The target, a phage gp6-like head-tail connector protein from Enterobacterales: MRTTRVTLRLSRAVSDVMLDDIKAIIPADALQVFINQLDETHYATLECIQTEQNCSLIASALVVWRLLGHIKSLTYRNGDVLRDVSDASQFQIFTMLRAPLTVLAVH

The starting binder, a nanobody numbered sequentially along its chain: QVQLQESGGGLVQAGGSLRLSCAASGSKISFLNTGWYRQAPGKQRELVAVINYEETDYADSVKGRFTISRDNAKNTVYLQMDSLRPEDTAVYYCNAIAVGRPLGVYWGQGTQVTVSS

Here is the predicted structure of the unmutated complex.
Amino acid sequence: MRTTRVTLRLSRAVSDVMLDDIKAIIPADALQVFINQLDETHYATLECIQTEQNCSLIASALVVWRLLGHIKSLTYRNGDVLRDVSDASQFQIFTMLRAPLTVLAVH
Amino acid sequence: QVQLQESGGGLVQAGGSLRLSCAASGSKISFLNTGWYRQAPGKQRELVAVINYEETDYADSVKGRFTISRDNAKNTVYLQMDSLRPEDTAVYYCNAIAVGRPLGVYWGQGTQVTVSS
């Protein structure tokens, strides 16, 4: 399988809660983290290799943090498609994370 | 920490049924995001069903045939598999995500399901 990457863009508030969790559950060699300290909305950009296991673990973590009230919105972008997916199921999030060139913004 | 023990796998003819169990220890199952995954030989492990608190969801390939449920008194998650097909043949794994900092990620050892024609 060719290695492709999914992009997560985290707000500062979400990063404060979730960034360490993602780093702990995804192997360090599969994850790159970029911080823009001046951007509260897209504070952290995570690029993760899109294995089924990595995408499954990220989807599960997103659902847990949404249930705890730490995530207020999810926005999906893939090419020209832009959608509010804040109510997406865990399987819908997983499927989105597996799609090539996906960016998921988490606020 | 959390330990997961799967059971209920076996050999069954197409059209038959099996019920898989995932018994949890070290945390109450009601505090976990739990899912069933499966892996056929030569394929990636795929997500089959999830249960969190009172929400469930399924892969399209199993909707209407598989049901995930939870018994909090027994601290156990179940996967009821009906109308089984040969393509359901796989090792089935229980997974749980526990709230914490960092989140705890736990896997069972897997149980083999084989569906014959």

The site was mostly helical. The binder's CDR3 lay against target Asp20, Asp21, Ala24 and Ile25 and reached across to Ser60, Ala61, Val64, Trp65 and Leu68. CDR1 met target Val64 and Gln90, while CDR2 and the adjoining framework covered Leu67, Ser89, Gln90 and Phe91. All structures and outcomes here came from prediction, and none was measured in an assay.

The first variant, Gly100→Trp, replaced a CDR3 residue that grazed target Asp21 and Trp65. It scored level with the start and was not kept. The tryptophan found no lasting partner, so its bulk apparently added little.

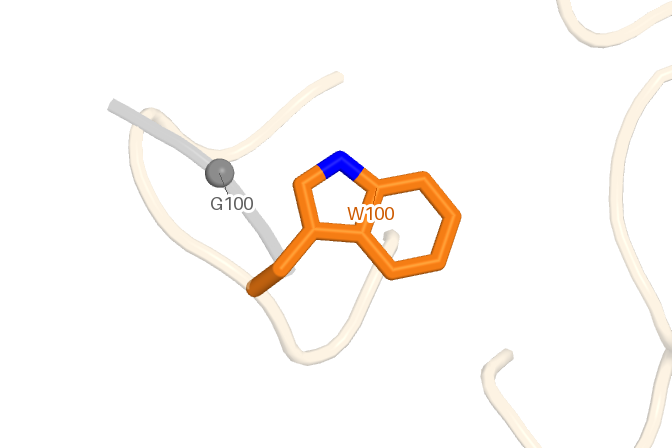
Gly100→Trp, with no target residue near enough to draw; close-ups show old side chains in gray, new ones in orange and target residues in blue. The close-ups each come from a single predicted structure, whose polar contacts are dashed; the description keeps to bonds found in a majority of the models.

Next came Asn33→Gln, Asn52→Ile, Arg101→Lys and Leu103→Tyr. Asn33 had touched target Val64 and hydrogen-bonded to Gln90, Asn52 had met Leu67, and Arg101 had paired with Asp20. Leu103 had nestled among target Asp21, Ala61, Val64 and Trp65. Predicted affinity fell steeply. The binder could not be placed reliably, leaving the responsible substitution unknown.

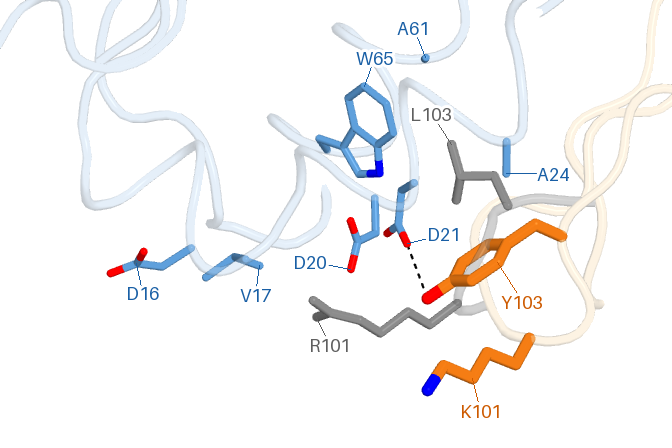
Leu103→Tyr and Arg101→Lys, with target Asp20, Asp21, Ala61 and Trp65.

Asn33→Asp and Asp57→Asn moved a negative charge from CDR2 to CDR1, altering the hydrogen-bond partners of target Gln90 and Ser89, respectively. The variant scored far below the start and had no trustworthy pose. A carboxylate beside target Val64 may have been costly to bury, though neither change was tested alone.

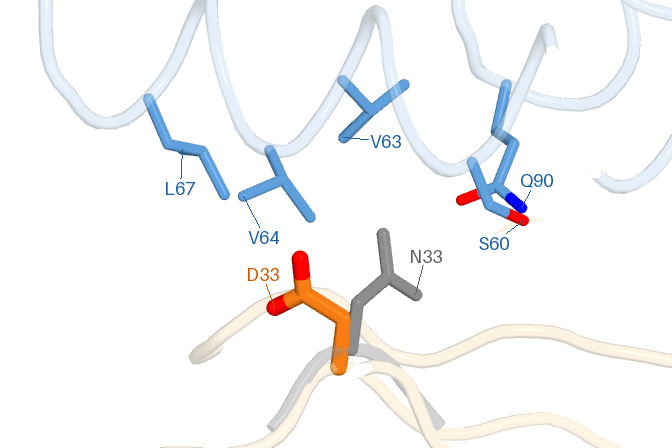
Asn33→Asp, laid onto the earlier pose, with target Ser60, Val64 and Gln90.

Val99→Arg changed a CDR3 residue that rested on target Leu68. It was computed to be favorable and became the running best. Arginine kept that contact, while binder Asn33 and Tyr37 gained hydrogen bonds to target Ser60 and Ser56. Its long stem could plausibly stand in for valine, and its charge may have suited the nearby acidic helix, although no salt bridge appeared in this model.

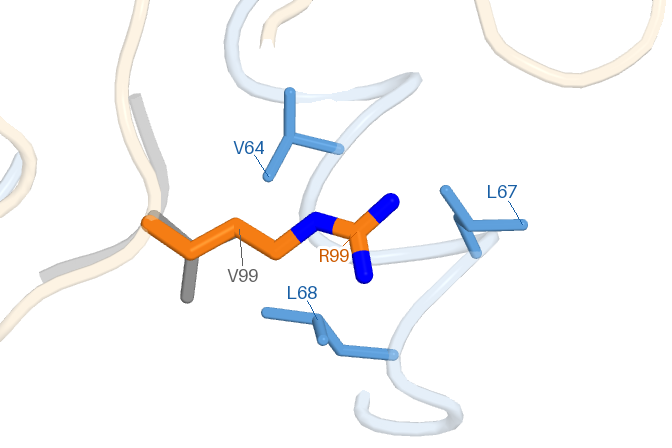
Val99→Arg, with target Val64, Leu67 and Leu68.

Asn33→Phe replaced an amide that now hydrogen-bonded to target Ser60 and Gln90 and touched Val64. Predicted affinity fell. The ring lay against Ser60 and Gln90 but lost Val64, so in this setting it seemingly gave up polar bonds without reaching the hydrophobic surface.

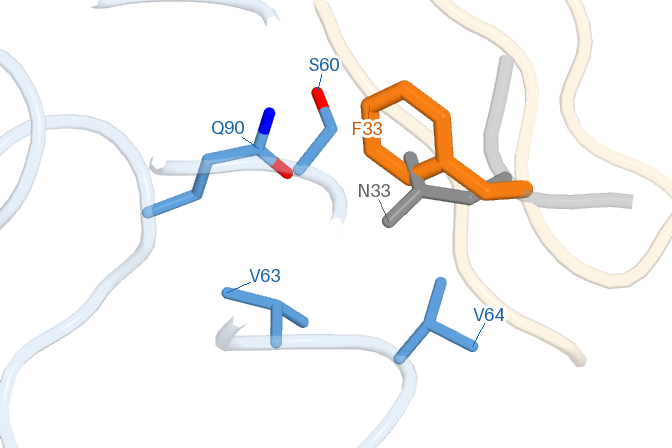
Asn33→Phe, with target Ser60, Val63, Val64 and Gln90.

Ala59→Met, Ile97→Met, Pro102→Asn and Leu103→Lys were tried together. Ala59 had touched target Phe91, Ile97 Ser60, and Pro102 Asp21 and Ala24, while Leu103 occupied its niche by Ala61, Val64 and Trp65. The set was computed to be strongly unfavorable. Both methionines made contacts, but Asn102 disengaged and Lys103 retained only a salt bridge to target Asp21. An exposed ion pair was probably poor compensation for the leucine's packing.

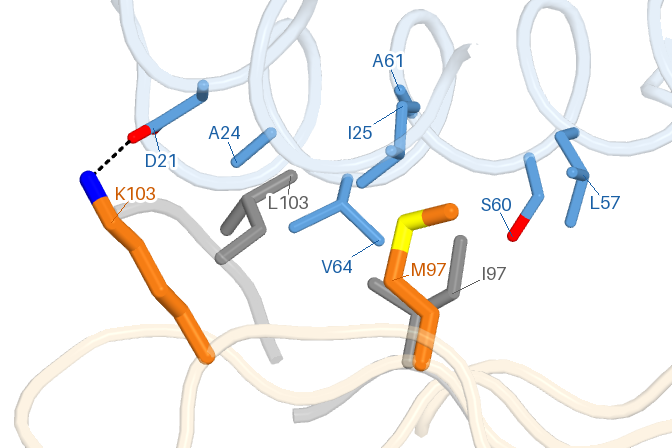
Ile97→Met and Leu103→Lys, with target Asp21, Ile25, Ser60, Ala61 and Val64.

Another variant combined Asn33→Pro, Tyr53→Asp, Asp57→Leu and Gly100→Tyr. Besides Asn33's hydrogen bonds, this put in play Tyr53's contact with target Leu67, Asp57's with Phe91 and Gly100's faint one with Asp21. It scored below the running best. Pro33 touched target Ser60 and Val64, while Asp53 and Tyr100 held nothing. Leu57 reached target Phe91 and Phe94, but binder Leu47 and Val50 came off Phe91, suggesting that packing had shifted rather than grown.

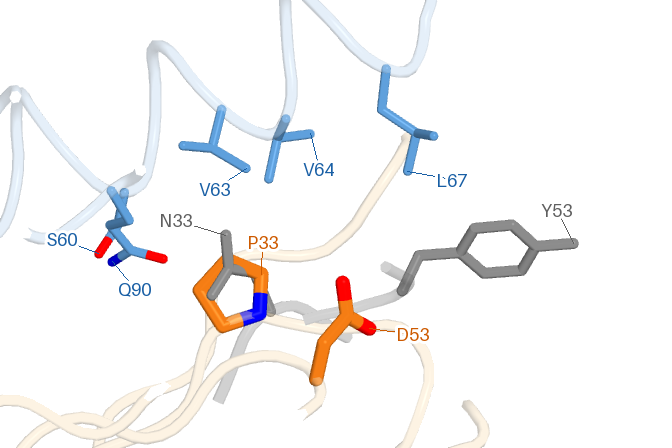
Asn33→Pro and Tyr53→Asp, with target Ser60, Val64, Leu67 and Gln90.

Asn52→Ile, Asp57→Glu and Pro102→Leu altered residues lying on target Val63, on Phe91, and on Asp21 and Ala24, respectively. Predicted affinity dropped sharply. No dependable complex emerged, so there were no contacts to explain why.

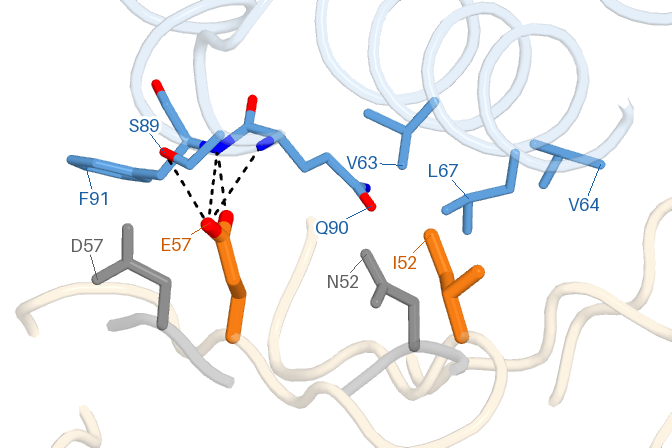
Asp57→Glu and Asn52→Ile, with target Val63, Leu67, Ser89 and Phe91.

Asp57→Glu, at the Phe91 contact, was then paired with Asn95→Glu, where the CDR3 asparagine had only brushed target Leu57. This was computed to be unfavorable. The glutamates hydrogen-bonded to target Ser89 and Ser60, but binder Asn33 lost its bonds to Ser60 and Gln90. Glu95 may simply have competed for Ser60 while bringing charge into the interface.

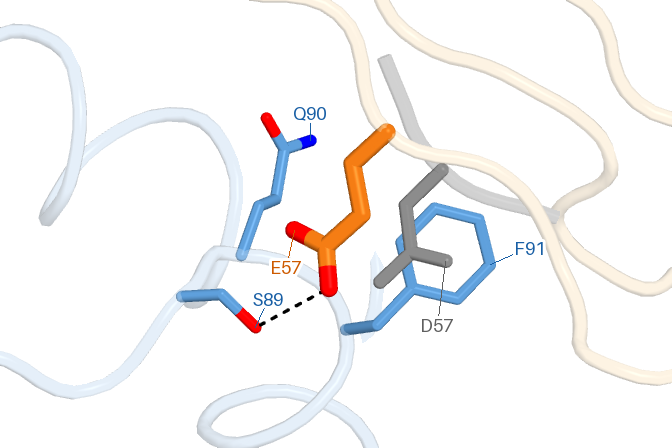
Asp57→Glu, with target Ser89, Gln90 and Phe91.

Ile97→Pro and Leu103→Tyr changed the CDR3 residues on target Ser60 and in the niche by Ala61 and Trp65. The pair scored far below the running best, with no credible pose. Proline could have distorted the loop, or tyrosine could have overfilled the niche.

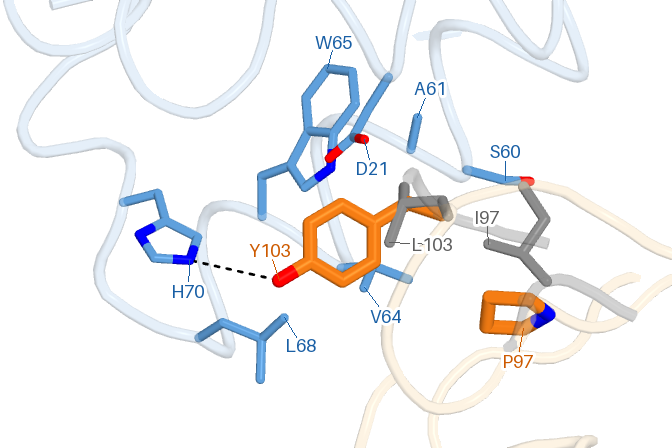
Leu103→Tyr and Ile97→Pro, with target Asp21, Ser60, Ala61, Val64 and Trp65.

Asn33→Leu, Tyr53→Gly and Pro102→Val removed the amide bonded to target Ser60 and Gln90, the ring on Leu67 and the proline on Asp21 and Ala24. Predicted affinity rose, and all three were carried forward. Leu33 covered target Ser60, Val63 and Val64, Val102 met Asp20 and Ala24, and Gly53 made no contact. Binder Leu32 also settled onto target Val64 and Leu68. A broader hydrophobic contact along this helix was a likely reason, though the credit could not be divided.

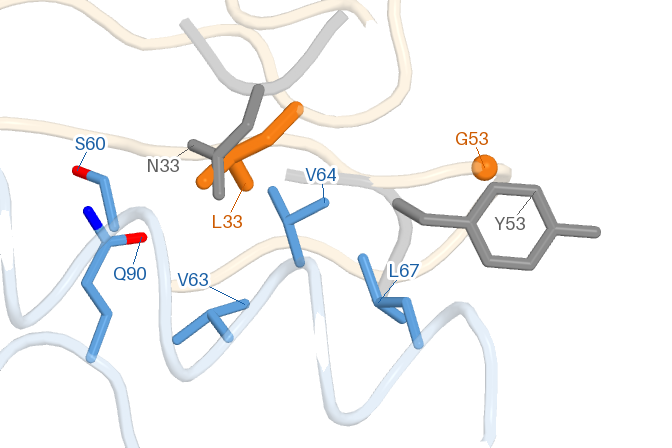
Asn33→Leu and Tyr53→Gly, with target Ser60, Val63, Val64 and Leu67.

Leu32→Met and Leu33→Phe, at that CDR1 contact around target Val64, came with Tyr58→Leu at the fringe of Phe91 and Val102→Tyr over Asp20 and Ala24. The combination was computed to be highly unfavorable. Its placement was too uncertain to show which substitution mattered.

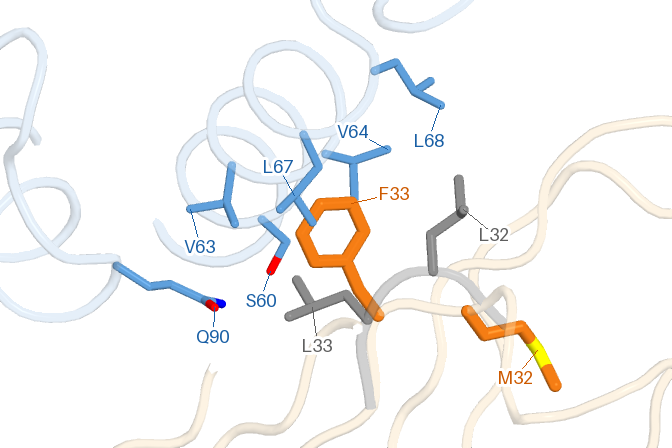
Leu33→Phe and Leu32→Met, laid onto the earlier pose, with target Val63, Val64, Leu67 and Leu68.

Ile29→Val and Gly100→Leu involved CDR1 and CDR3 residues with no persistent target contact. The variant scored above the running best and replaced it. Neither new side chain engaged the target, so the contacts did not explain the gain; an effect on loop shape was possible.

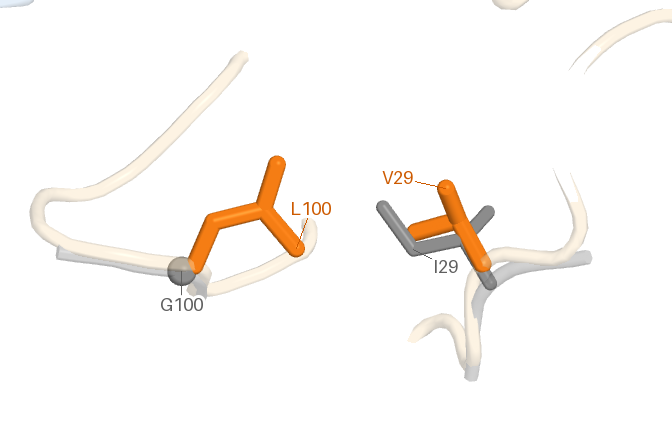
Ile29→Val and Gly100→Leu, with no target residue near enough to draw.

Leu33→Phe and Tyr58→Leu were next joined by Asn52→Glu and Val102→Ile. Leu33 had covered target Ser60, Val63 and Val64, Tyr58 had skimmed Phe91, Asn52 had met Leu67, and Val102 had spanned Asp20 and Ala24. Predicted affinity fell a long way. Phe33 traded target Val63 for Gln90, Leu58 lost touch, and Ile102 let go of Ala24. Glu52 put a charge against target Val63 and Leu67, one plausible penalty among several.

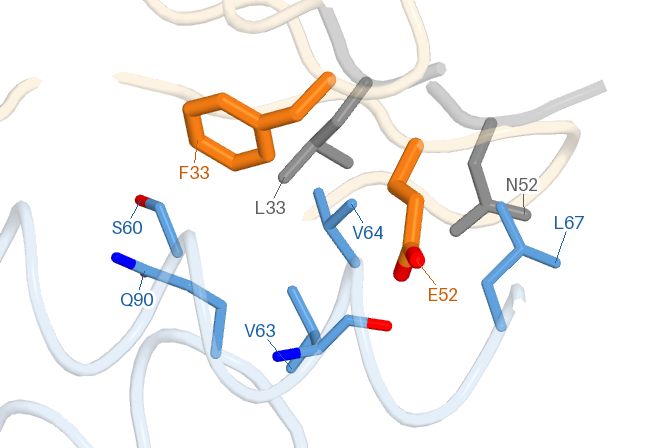
Leu33→Phe and Asn52→Glu, with target Val63, Val64, Leu67 and Gln90.

Asn52→Val, Asp57→Val, Tyr58→Leu and Val102→Glu changed the residues on target Leu67, on and beside Phe91, and over Asp20 and Ala24. This variant scored far below the running best and could not be positioned with confidence. Glu102 may have been repelled by target Asp20, but Tyr58→Leu was also suspect, having now appeared in three steep declines.

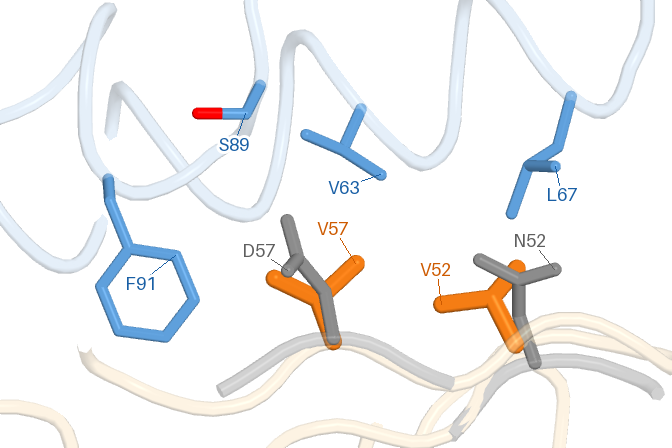
Asp57→Val and Asn52→Val, laid onto the earlier pose, with target Val63, Leu67, Ser89 and Phe91.

Asn52→Val, at the Leu67 contact, was also combined with Ser30→Lys, Glu55→Arg and Gly104→Gln, three positions without stable target contacts. The set was computed to be favorable and became the running best. Val52 lay on target Val63 and Leu67, and binder Leu32 added Leu67, although Leu33 left Val63. The other three stayed unengaged. A small aliphatic group probably suited this patch, but the added positive charge may also have contributed.

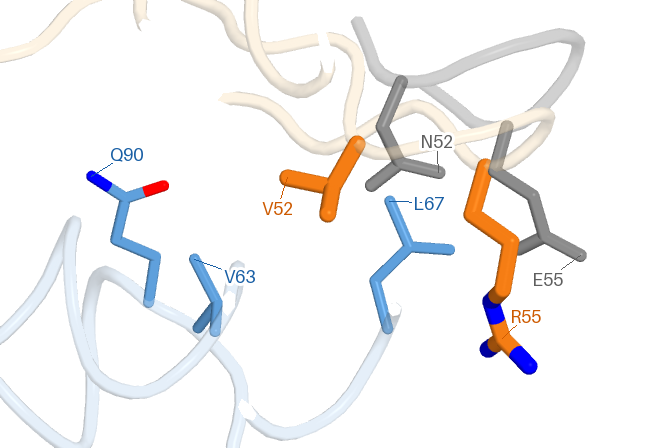
Asn52→Val and Glu55→Arg, with target Val63, Leu67 and Gln90.

Val50→Leu lengthened a CDR2 side chain that scarcely reached target Gln90 and Phe91. Predicted affinity was essentially unchanged, and valine stayed. Leucine touched target Gln90 and binder Arg55 bonded to the backbone of target Asp87, apparently with little net benefit.

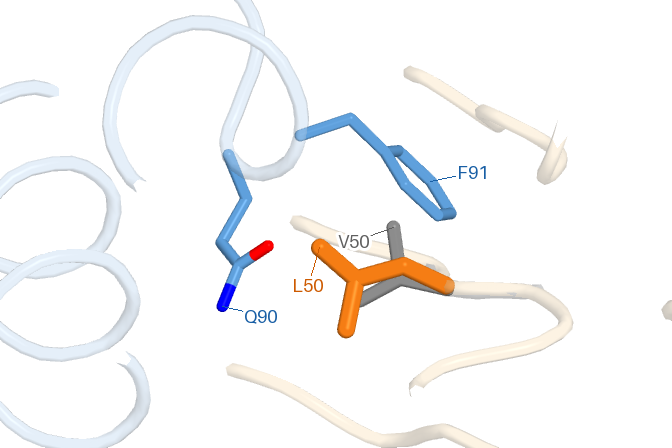
Val50→Leu, with target Gln90 and Phe91.

Leu33→Phe, over target Ser60 and Val64, was paired with Tyr58→Phe at the edge of Phe91. The variant scored about even with the running best and was not adopted. Phe33 covered target Ser60, Val63 and Val64, Phe58 still grazed Phe91, and binder Arg55 formed a salt bridge with target Asp87. The ring at 33 seemed tolerable here, perhaps because it now reached both valines.

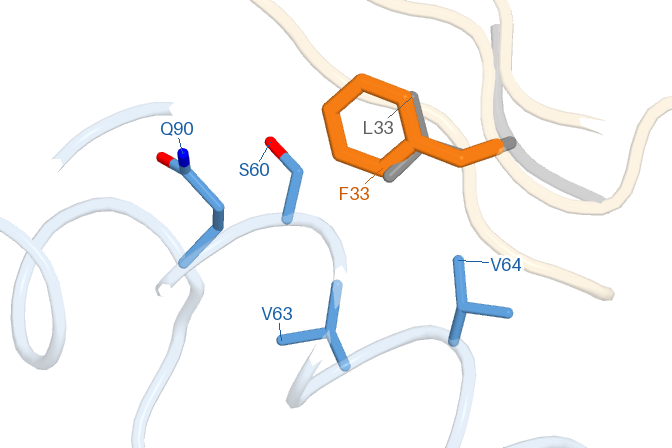
Leu33→Phe, with target Ser60, Val63, Val64 and Gln90.

The best design overall carried Ile29→Val, Ser30→Lys, Asn33→Leu, Asn52→Val, Tyr53→Gly, Glu55→Arg, Val99→Arg, Gly100→Leu, Pro102→Val and Gly104→Gln. It scored far above the start, with a confidently predicted interface.

Its sequence: QVQLQESGGGLVQAGGSLRLSCAASGSKVKFLLTGWYRQAPGKQRELVAVIVGERTDYADSVKGRFTISRDNAKNTVYLQMDSLRPEDTAVYYCNAIARLRVLQVYWGQGTQVTVSS

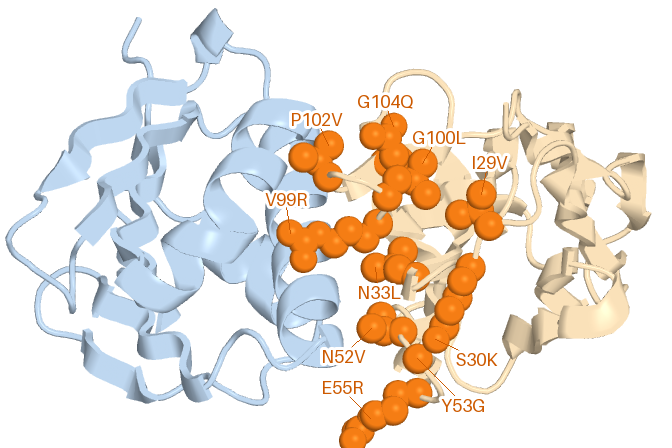
The final complex, with the target in pale blue, the binder in pale orange and side chains that differ from the start as orange spheres.

The predictions favored aliphatic side chains along the target helix bearing Ser60, Val63, Val64, Leu67 and Leu68, supplied by binder Leu32, Leu33, Val52 and Ile97. At the acidic helix they favored Arg99, which in the final model paired with target Asp21 and hydrogen-bonded to the backbone of Val17. Beside it, a compact Val102 covered target Asp20 and Ala24, and Leu103 lay on Asp21 and Ala61, with a backbone hydrogen bond to Asp21. Binder Leu47, Asp57 and Ala59 held target Phe91.

The computed results argued against replacing binder Leu103 or Asp57, removing the ring at 58, or putting acidic residues at 33, 52, 95 or 102, though all of these were tested only in combinations. Phenylalanine at 33 brought no gain, and extra hydrogen bonds or salt bridges did not reliably raise predicted affinity, especially where existing packing was lost.